# Reading a nanobody interface on a ProQ/FINO family protein

An arginine projecting from a helix marks this site, and the starting nanobody meets it with a glutamate, a methionine and a phenylalanine. The target is a ProQ/FINO family protein from Betaproteobacteria. All structures and binding changes here are computational predictions, not measurements.

Target sequence: MKPNTETALGAALKSAVQSLSKKKQTEMIADHVYSKFDVFRQFRPLALGIHESLIAALPQFDSTLISRVVANHCRKPRYVKSLARGGKRFDLANKPVGEVSAEEKKAAEQMSAPKPAPAPADAAPAEPAGDAAE

Starting nanobody: EVQLVESGGGVVQPGGSLRLSCAASGFISFIDMMYWYRQAAGIERELIASILVGFPPEYADSVKGRFTISRDNSENTMYLQMNSLRAEDTGLYYCVKENFDLNRNDFGKDVWGQGTLVTVSS

Co-folded model of the target and the binder:
């Protein structure tokens, strides 16, 4: 449980973090998330709305950047493959709280289909959509 | 649903410059990355540049220092300034937008433009 009231130290820390570039802040948030939450390190399917739980748990960080960290995590091939396997979804305490639906599993299978994708881990190369449109 | 339309492709000599534009038909979510890809005949698509709103762009080594991606947030338009063009830059250039569903923690199908052709003659 986190207090809703900012202390002088908390406000100073938040102000110092906010003076950094958004890239640096995003890197700090990602490092913190991977350090603190097993569910992220294990690349398990995440509970729906996990970004709200992270925002509540990490009030020192900008909520927009927390949401970007979630998106960055979820675009990694390892995460997409975990959805393609299906199974349970897990909360920040790494407890099962739902399931990957058949529809979500199918969508993830389509995204994780083998394709030579040379992109670095930070890039999120999408499969070409093209020929399906024609 | 957002549509992307590229423009600015054409024929240019080696060492020349072109500026590609990617116009979005609507609002682009602040968490969706946008990309430029290119594809030469007979090879796989290459990710060449990426940008997030309010973040520094990133580039493939093959174009770093020669290409500049930028975005006009007020017009939902992304640009690719291509300088010092080489024959190997010839290809079809695509603008791409992620389609992340924050509540579901997954990506829908990415949005791709039709592509704009860049030919560097030599």
């Amino acid at each position: 449980m986190k207090p809703n009231t900012e202390t002088a130290l908390g406000a100073a820390l938040k102000s110092a973090v906010q003076s950094l570039s958004k890239k640096k802040q995003t890197e700090m948030i990602a490092d913190h998330v991977y350090s603190k939450f097993d569910v992220f390190r294990q690349f398990r399917p995440l509970a729906l709305g996990i970004h709200e739980s992270l925002i509540a748990a990490l009030p020192q960080f900008d909520s927009t950047l927390i949401s970007r960290v979630v998106a960055n995590h979820c675009r990694k091939p390892r995460y997409v493959k975990s959805l393609a396997r299906g199974g349970k979804r897990f909360d920040l305490a790494n407890k099962p709280v739902g399931e990957v639906s058949a529809e979500e599993k199918k969508a993830a299978e389509q995204m994780s289909a083998p394709k030579p994708a040379p992109a670095p881990a930070d890039a999120a190369p999408a499969e070409p959509a093209g020929d399906a449109a024609e | 649903e957002v549509q992307l339309v590229e423009s600015g492709g054409g024929v240019v000599q080696p060492g020349g410059s072109l500026r590609l534009s990617c116009a979005a038909s609507g609002f682009i979510s602040f968490i969706d990355m946008m990309y430029w890809y290119r594809q030469a005949a007979g090879i796989e698509r290459e990710l060449i540049a990426s940008i997030l709103v309010g973040f520094p762009p990133e580039y493939a080594d093959s174009v770093k220092g020669r290409f500049t991606i930028s975005r006009d947030n007020s017009e939902n338009t992304m640009y690719l300034q291509m300088n010092s063009l080489r024959a190997e830059d010839t290809g079809l250039y695509y603008c791409v937008k992620e389609n992340f569903d924050l509540n579901r923690n997954d990506f829908g199908k990415d949005v791709w433009g039709q592509g704009t052709l860049v030919t560097v003659s030599s």

Numbering runs sequentially along each chain, not by an antibody scheme. Replacements are always in the binder, and each variant is built on and compared with the working design, the best so far.

Variant 1. R104H is predicted to bind far more weakly than the starting design. Arg104, in the binder's CDR3 loop, lies against the target's Glu104 and forms a salt bridge with it. Histidine is shorter and mostly neutral, so it probably cannot keep that pairing, although the variant yields no reliable pose to inspect.

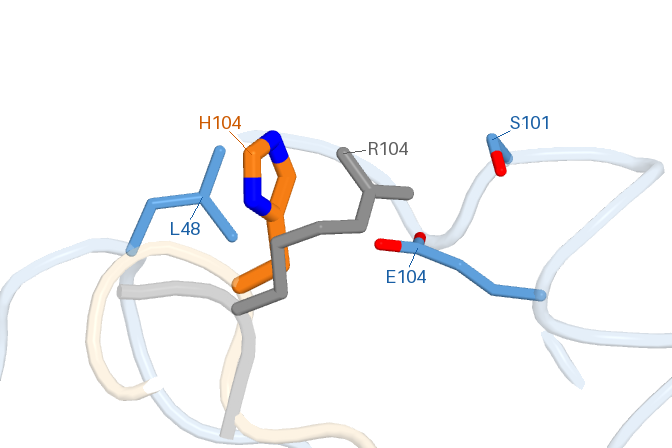
R104H beside target Leu48, Ser101 and Glu104, with the old side chain gray, the new one orange and target residues blue. In every panel, a dashed line is a polar contact in that particular model; only those that persist from model to model count as bonds in the text.

Variant 2. F30D+F107E versus the working design: weaker predicted binding. Phe30 in CDR1 rests on target Thr64, while Phe107 in CDR3 covers target Cys74, Arg75 and Met111. Carboxylates are likely poor substitutes for these rings, but the new placement is uncertain and neither replacement can be blamed alone.

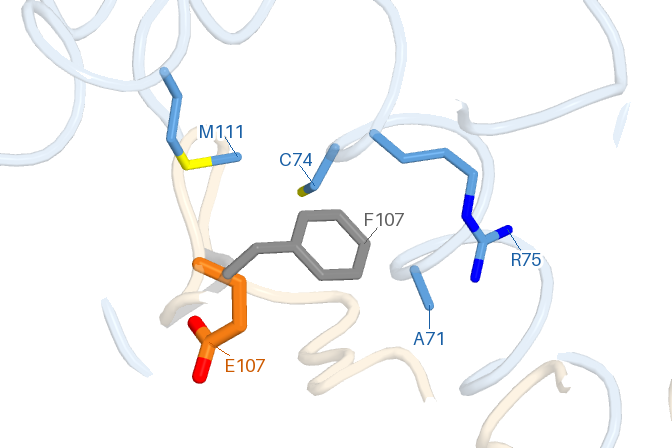
F107E overlaid on the earlier pose, near target Cys74, Arg75 and Met111.

Variant 3. M33E+L102R is expected to lose a great deal of affinity. Met33 in CDR1 leans on target Arg75, the arginine marking the site, and Leu102 in CDR3 sits against target His51 and Ser67. Glutamate might seem a natural partner for arginine, yet with both packing residues made charged, no dependable complex emerges.

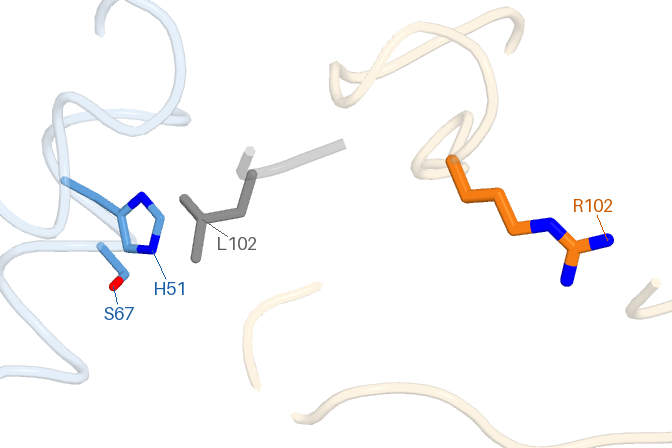
L102R overlaid on the earlier pose, near target His51 and Ser67.

Variant 4. Computed affinity following D110A turns out far lower. Asp110 in CDR3 has no stable contact with the target, and the alanine variant cannot be placed reliably. Contacts do not explain this result; the aspartate may help shape the loop.

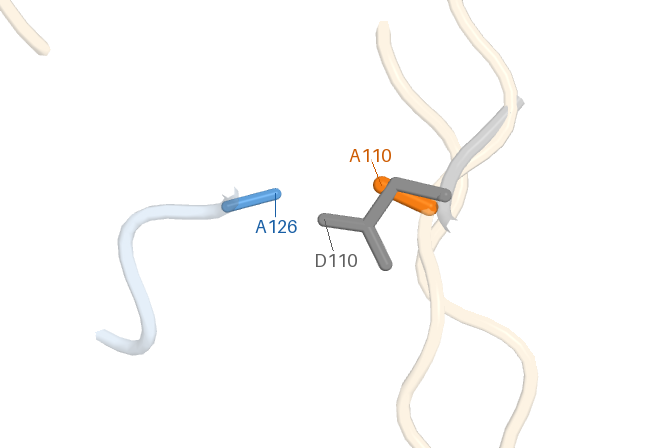
D110A overlaid on the earlier pose, with target Ala126.

Variant 5. After L52D+G54Y, the binder is predicted to bind tighter. In CDR2, Leu52 only grazes target Arg68, whereas Asp52 forms a salt bridge with it. Tyr54 reaches target Lys22 and Leu65, where glycine had no lasting contact. The binder shifts, giving up Val53's backbone hydrogen bond to target Arg68 and Phe100's contact with target Val70. Charge pairing, added packing or both could explain the gain, and both replacements enter the working design.

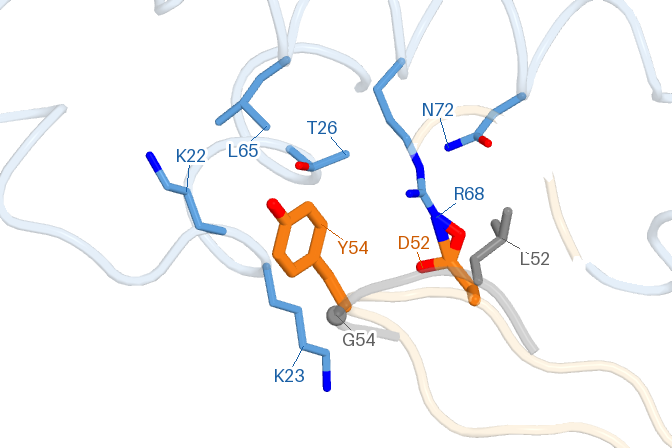
L52D+G54Y near target Lys22, Leu65 and Arg68, with the old binder overlaid on the new pose.

Variant 6. With V53I+F100V, modelled binding is greatly diminished. Val53 in CDR2 now just brushes target Arg68, while Phe100 in CDR3 lies across target Ala71 and Cys74. Valine may be too short to cover that helical surface, but there is no trustworthy pose, and Ile53 could also contribute.

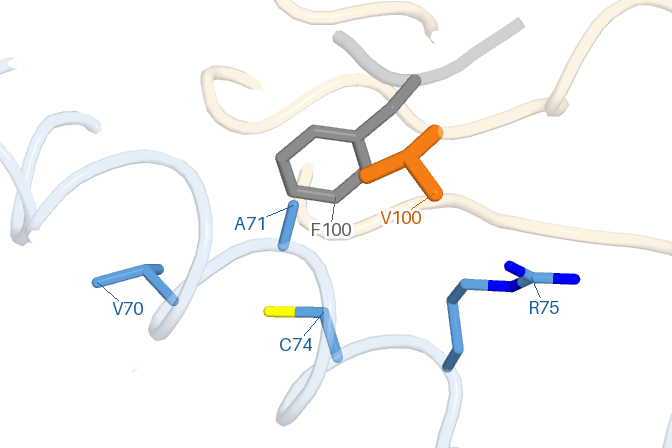
F100V beside target Val70, Ala71, Cys74 and Arg75.

Variant 7. Y54S+L102P is predicted to bind more weakly than the working design. Ser54 trades the tyrosine's packing against target Lys22 and Leu65 for contact and a hydrogen bond with target Thr26. Pro102 still touches target His51 and adds a backbone hydrogen bond to it, but leaves target Ser67. The shifted pose also returns Phe100 to target Val70. These new contacts apparently do not repay the lost packing or proline's constraint on the loop.

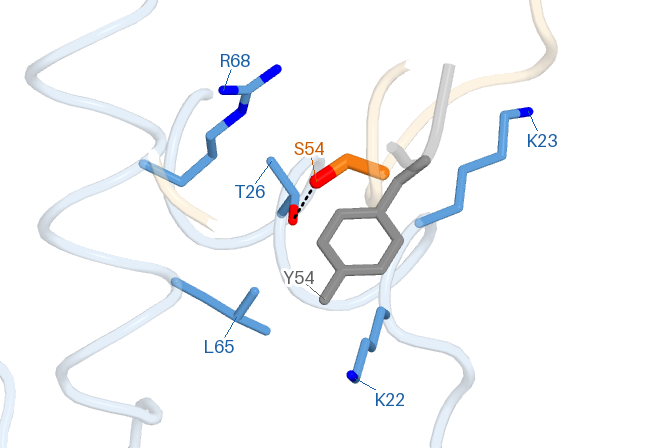
Y54S beside target Lys22, Thr26 and Leu65.

Variant 8. L102R+N103Y versus the working design: much weaker in the prediction. Leu102 fits against target His51 and Ser67, and Asn103 bonds backbone to backbone with target Gly49. Larger side chains may crowd this close approach, though the variant has no credible pose to confirm that.

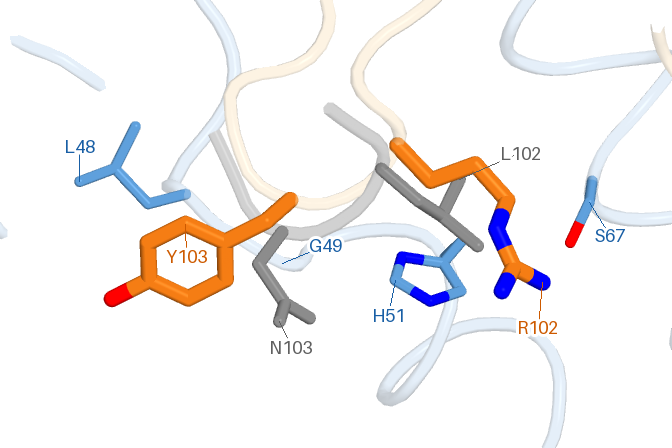
L102R+N103Y beside target Gly49, His51 and Ser67.

Variant 9. N105D+F107P is expected to lose affinity sharply. Asn105 in CDR3 hydrogen-bonds to the backbone of target Ala47 and touches target Cys74, while Phe107 spans target Cys74, Arg75 and Met111. Aspartate lacks the amide's hydrogen-bond donor, and proline removes the aromatic surface. Either could explain why no convincing complex forms.

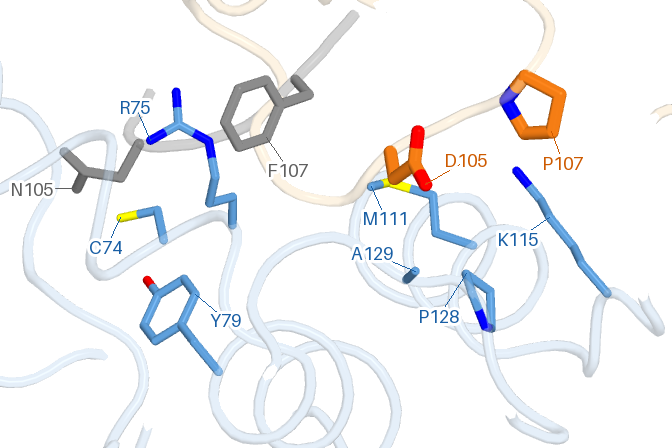
N105D+F107P overlaid on the earlier pose, near target Cys74, Arg75 and Met111.

Variant 10. Predicted affinity following D106T turns out higher. Asp106 in CDR3 holds a negative charge close to target Glu104, whereas neutral threonine nestles against both that glutamate and target Leu83. Relieved repulsion and added packing probably account for the gain. As the pose adjusts, Asn103 adds a hydrogen bond to the backbone of target Gly49, and Arg104 gains a backbone hydrogen bond to target Arg89, although their positive charges draw close. Thr106 joins the working design.

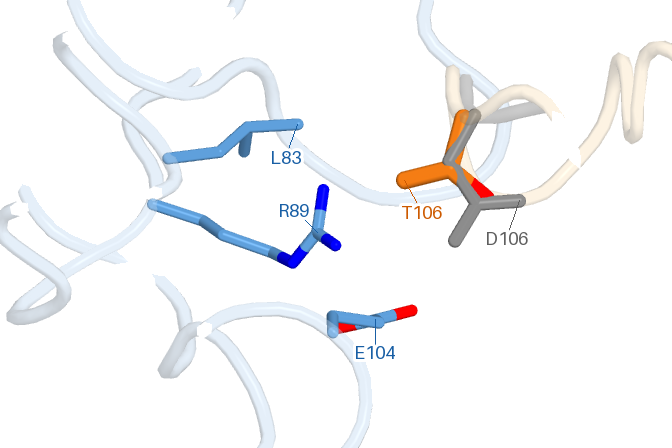
D106T beside target Leu83, Arg89 and Glu104.

Variant 11. After L102Y+N105V, the binder is expected to hold much more loosely. Tyr102 keeps target His51 and Ser67 and adds Ala71. Val105 contacts target Leu46, Leu48 and Ile50 and makes a backbone hydrogen bond to Tyr79. However, Asn105's bonds to the target backbone at Leu46 and Ala47 disappear, and the shifted binder loses Asn103's bonds to target Gly49 and Arg104's contact with target Leu48. Extra hydrophobic contact seems a poor exchange for this polar network.

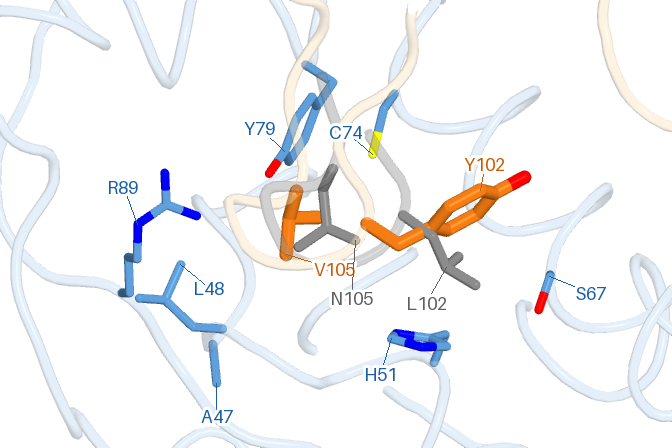
L102Y+N105V beside target Ala47, Leu48, His51, Ser67 and Tyr79.

Variant 12. With Y54G+F55L, computed binding is enhanced. Back at glycine, position 54 leaves target Leu65 and only skims Lys22. Its CDR2 neighbour Leu55 lies along target Lys22 and Lys23, where phenylalanine met Lys23 and Thr26. In CDR1, Phe30 gains target Ser67, and Ile31 gains target Arg68 and Ala71. A slimmer CDR2 may let CDR1 settle against the helix, though the replacements' separate effects are unknown. Both are carried forward.

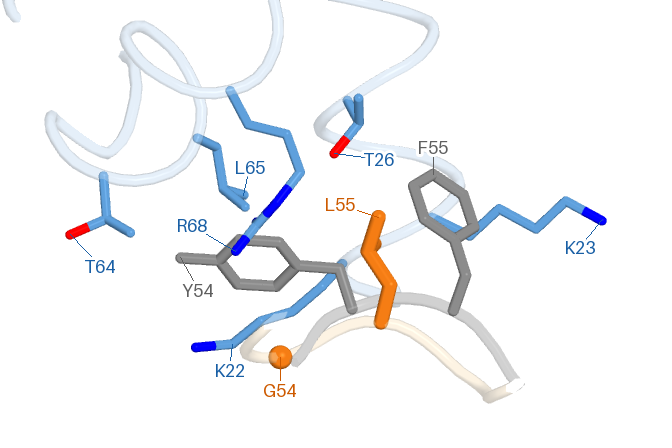
Y54G+F55L beside target Lys22, Lys23, Thr26 and Leu65.

Variant 13. I31R+L102G is modelled as binding far more weakly than the working design. Ile31's packing against target Ser67, Arg68 and Ala71 gives way to a backbone hydrogen bond to Arg68. Gly102 likewise offers only a backbone bond to target His51 in place of leucine's packing, and Asn105 loses its bond to target Leu46. Loss of nonpolar contact in one or both loops is the likely cause.

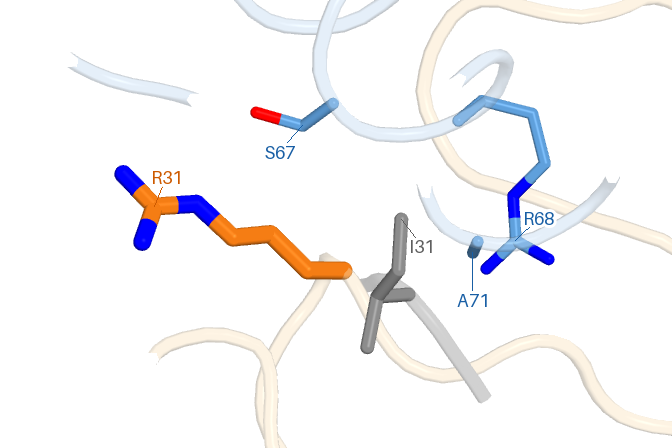
I31R beside target Ser67, Arg68 and Ala71.

Variant 14. M33K versus the working design: weaker computed binding. Both Met33 and its lysine replacement make only glancing contact with target Arg75. The binder moves, taking Phe30 off target Ser67 and bringing Leu92 against target Pro125. A positive charge near Arg75 may be unwelcome, but the local contacts do not settle the cause.

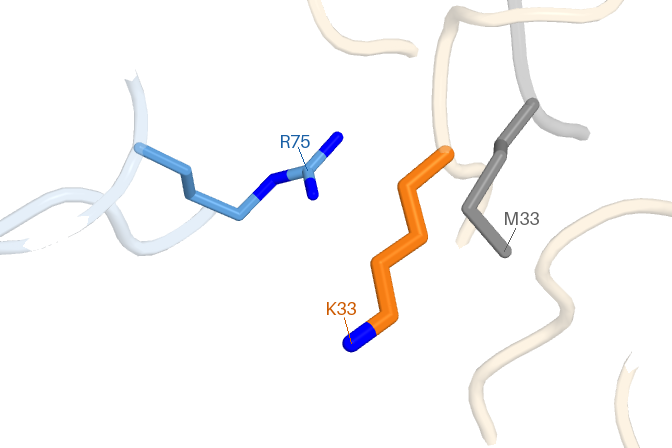
M33K beside target Arg75.

Variant 15. R104T is expected to lose affinity. Threonine retains the contact with target Leu48 and the backbone bond to target Arg89, and removes the like charge near Arg89. But the salt bridge to target Glu104 goes, as does Thr106's packing against that residue. Together with R104H, this suggests that arginine's reach and charge both matter here.

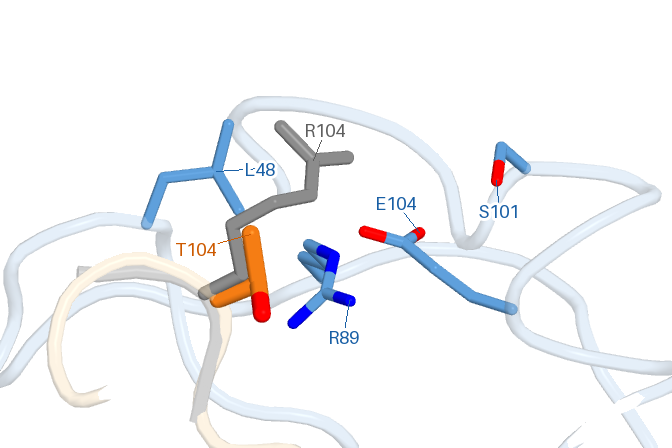
R104T beside target Leu48, Arg89 and Glu104.

Variant 16. Modelled affinity following L102P turns out far lower. Proline makes a backbone hydrogen bond to target His51 but loses leucine's packing against His51 and Ser67. CDR1 also slips, with Phe30 leaving target Ser67 and Ile31 leaving target Arg68 and Ala71. This replacement isolates position 102 and suggests that leucine helps seat the binder beyond its own loop.

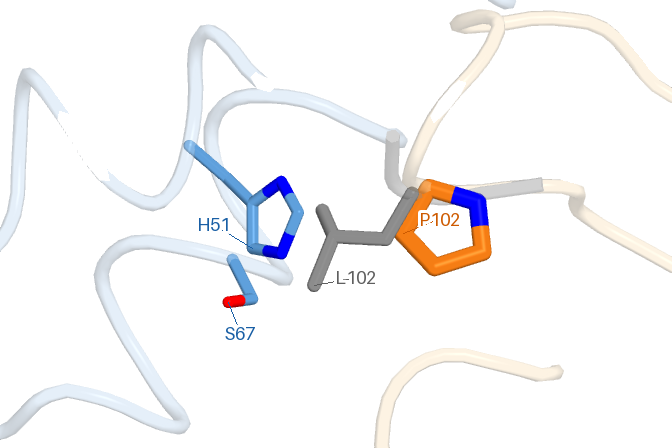
L102P beside target His51 and Ser67.

The best design overall is variant 12, which differs from the start by L52D+F55L+D106T. It is predicted to bind far better than the start, with moderate confidence in the modelled interface.

Final sequence: EVQLVESGGGVVQPGGSLRLSCAASGFISFIDMMYWYRQAAGIERELIASIDVGLPPEYADSVKGRFTISRDNSENTMYLQMNSLRAEDTGLYYCVKENFDLNRNTFGKDVWGQGTLVTVSS

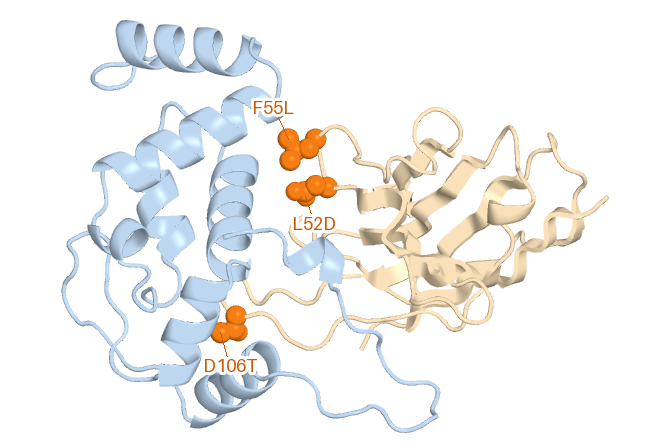
The whole final complex, with the target pale blue, the binder pale orange and side chains that differ from the start as orange spheres.

The predictions favor a binder that lays nonpolar side chains along the target surface from Thr64 to Arg75: Phe30 and Ile31 from CDR1, and Phe100, Leu102 and Phe107 from CDR3. Of these, only Leu102 is tested alone. Around them, binder Asp52, Glu98 and Arg104 pair with target Arg68, Arg75 and Glu104 respectively, although Glu98 is never varied. Binder Asn103 and Asn105 supply hydrogen bonds to the target's loop backbone at Leu46, Ala47 and Gly49. A small neutral side chain suits binder position 106, and Gly54 with Leu55 suits the patch at target Lys22 and Lys23.

The predictions disfavor charges or prolines at the nonpolar packing positions, lysine at binder position 33, an acid beside target Glu104, and trading the loop's hydrogen bonds for hydrophobic bulk. They also favor keeping binder Asp110, even though it has no steady contact with the target.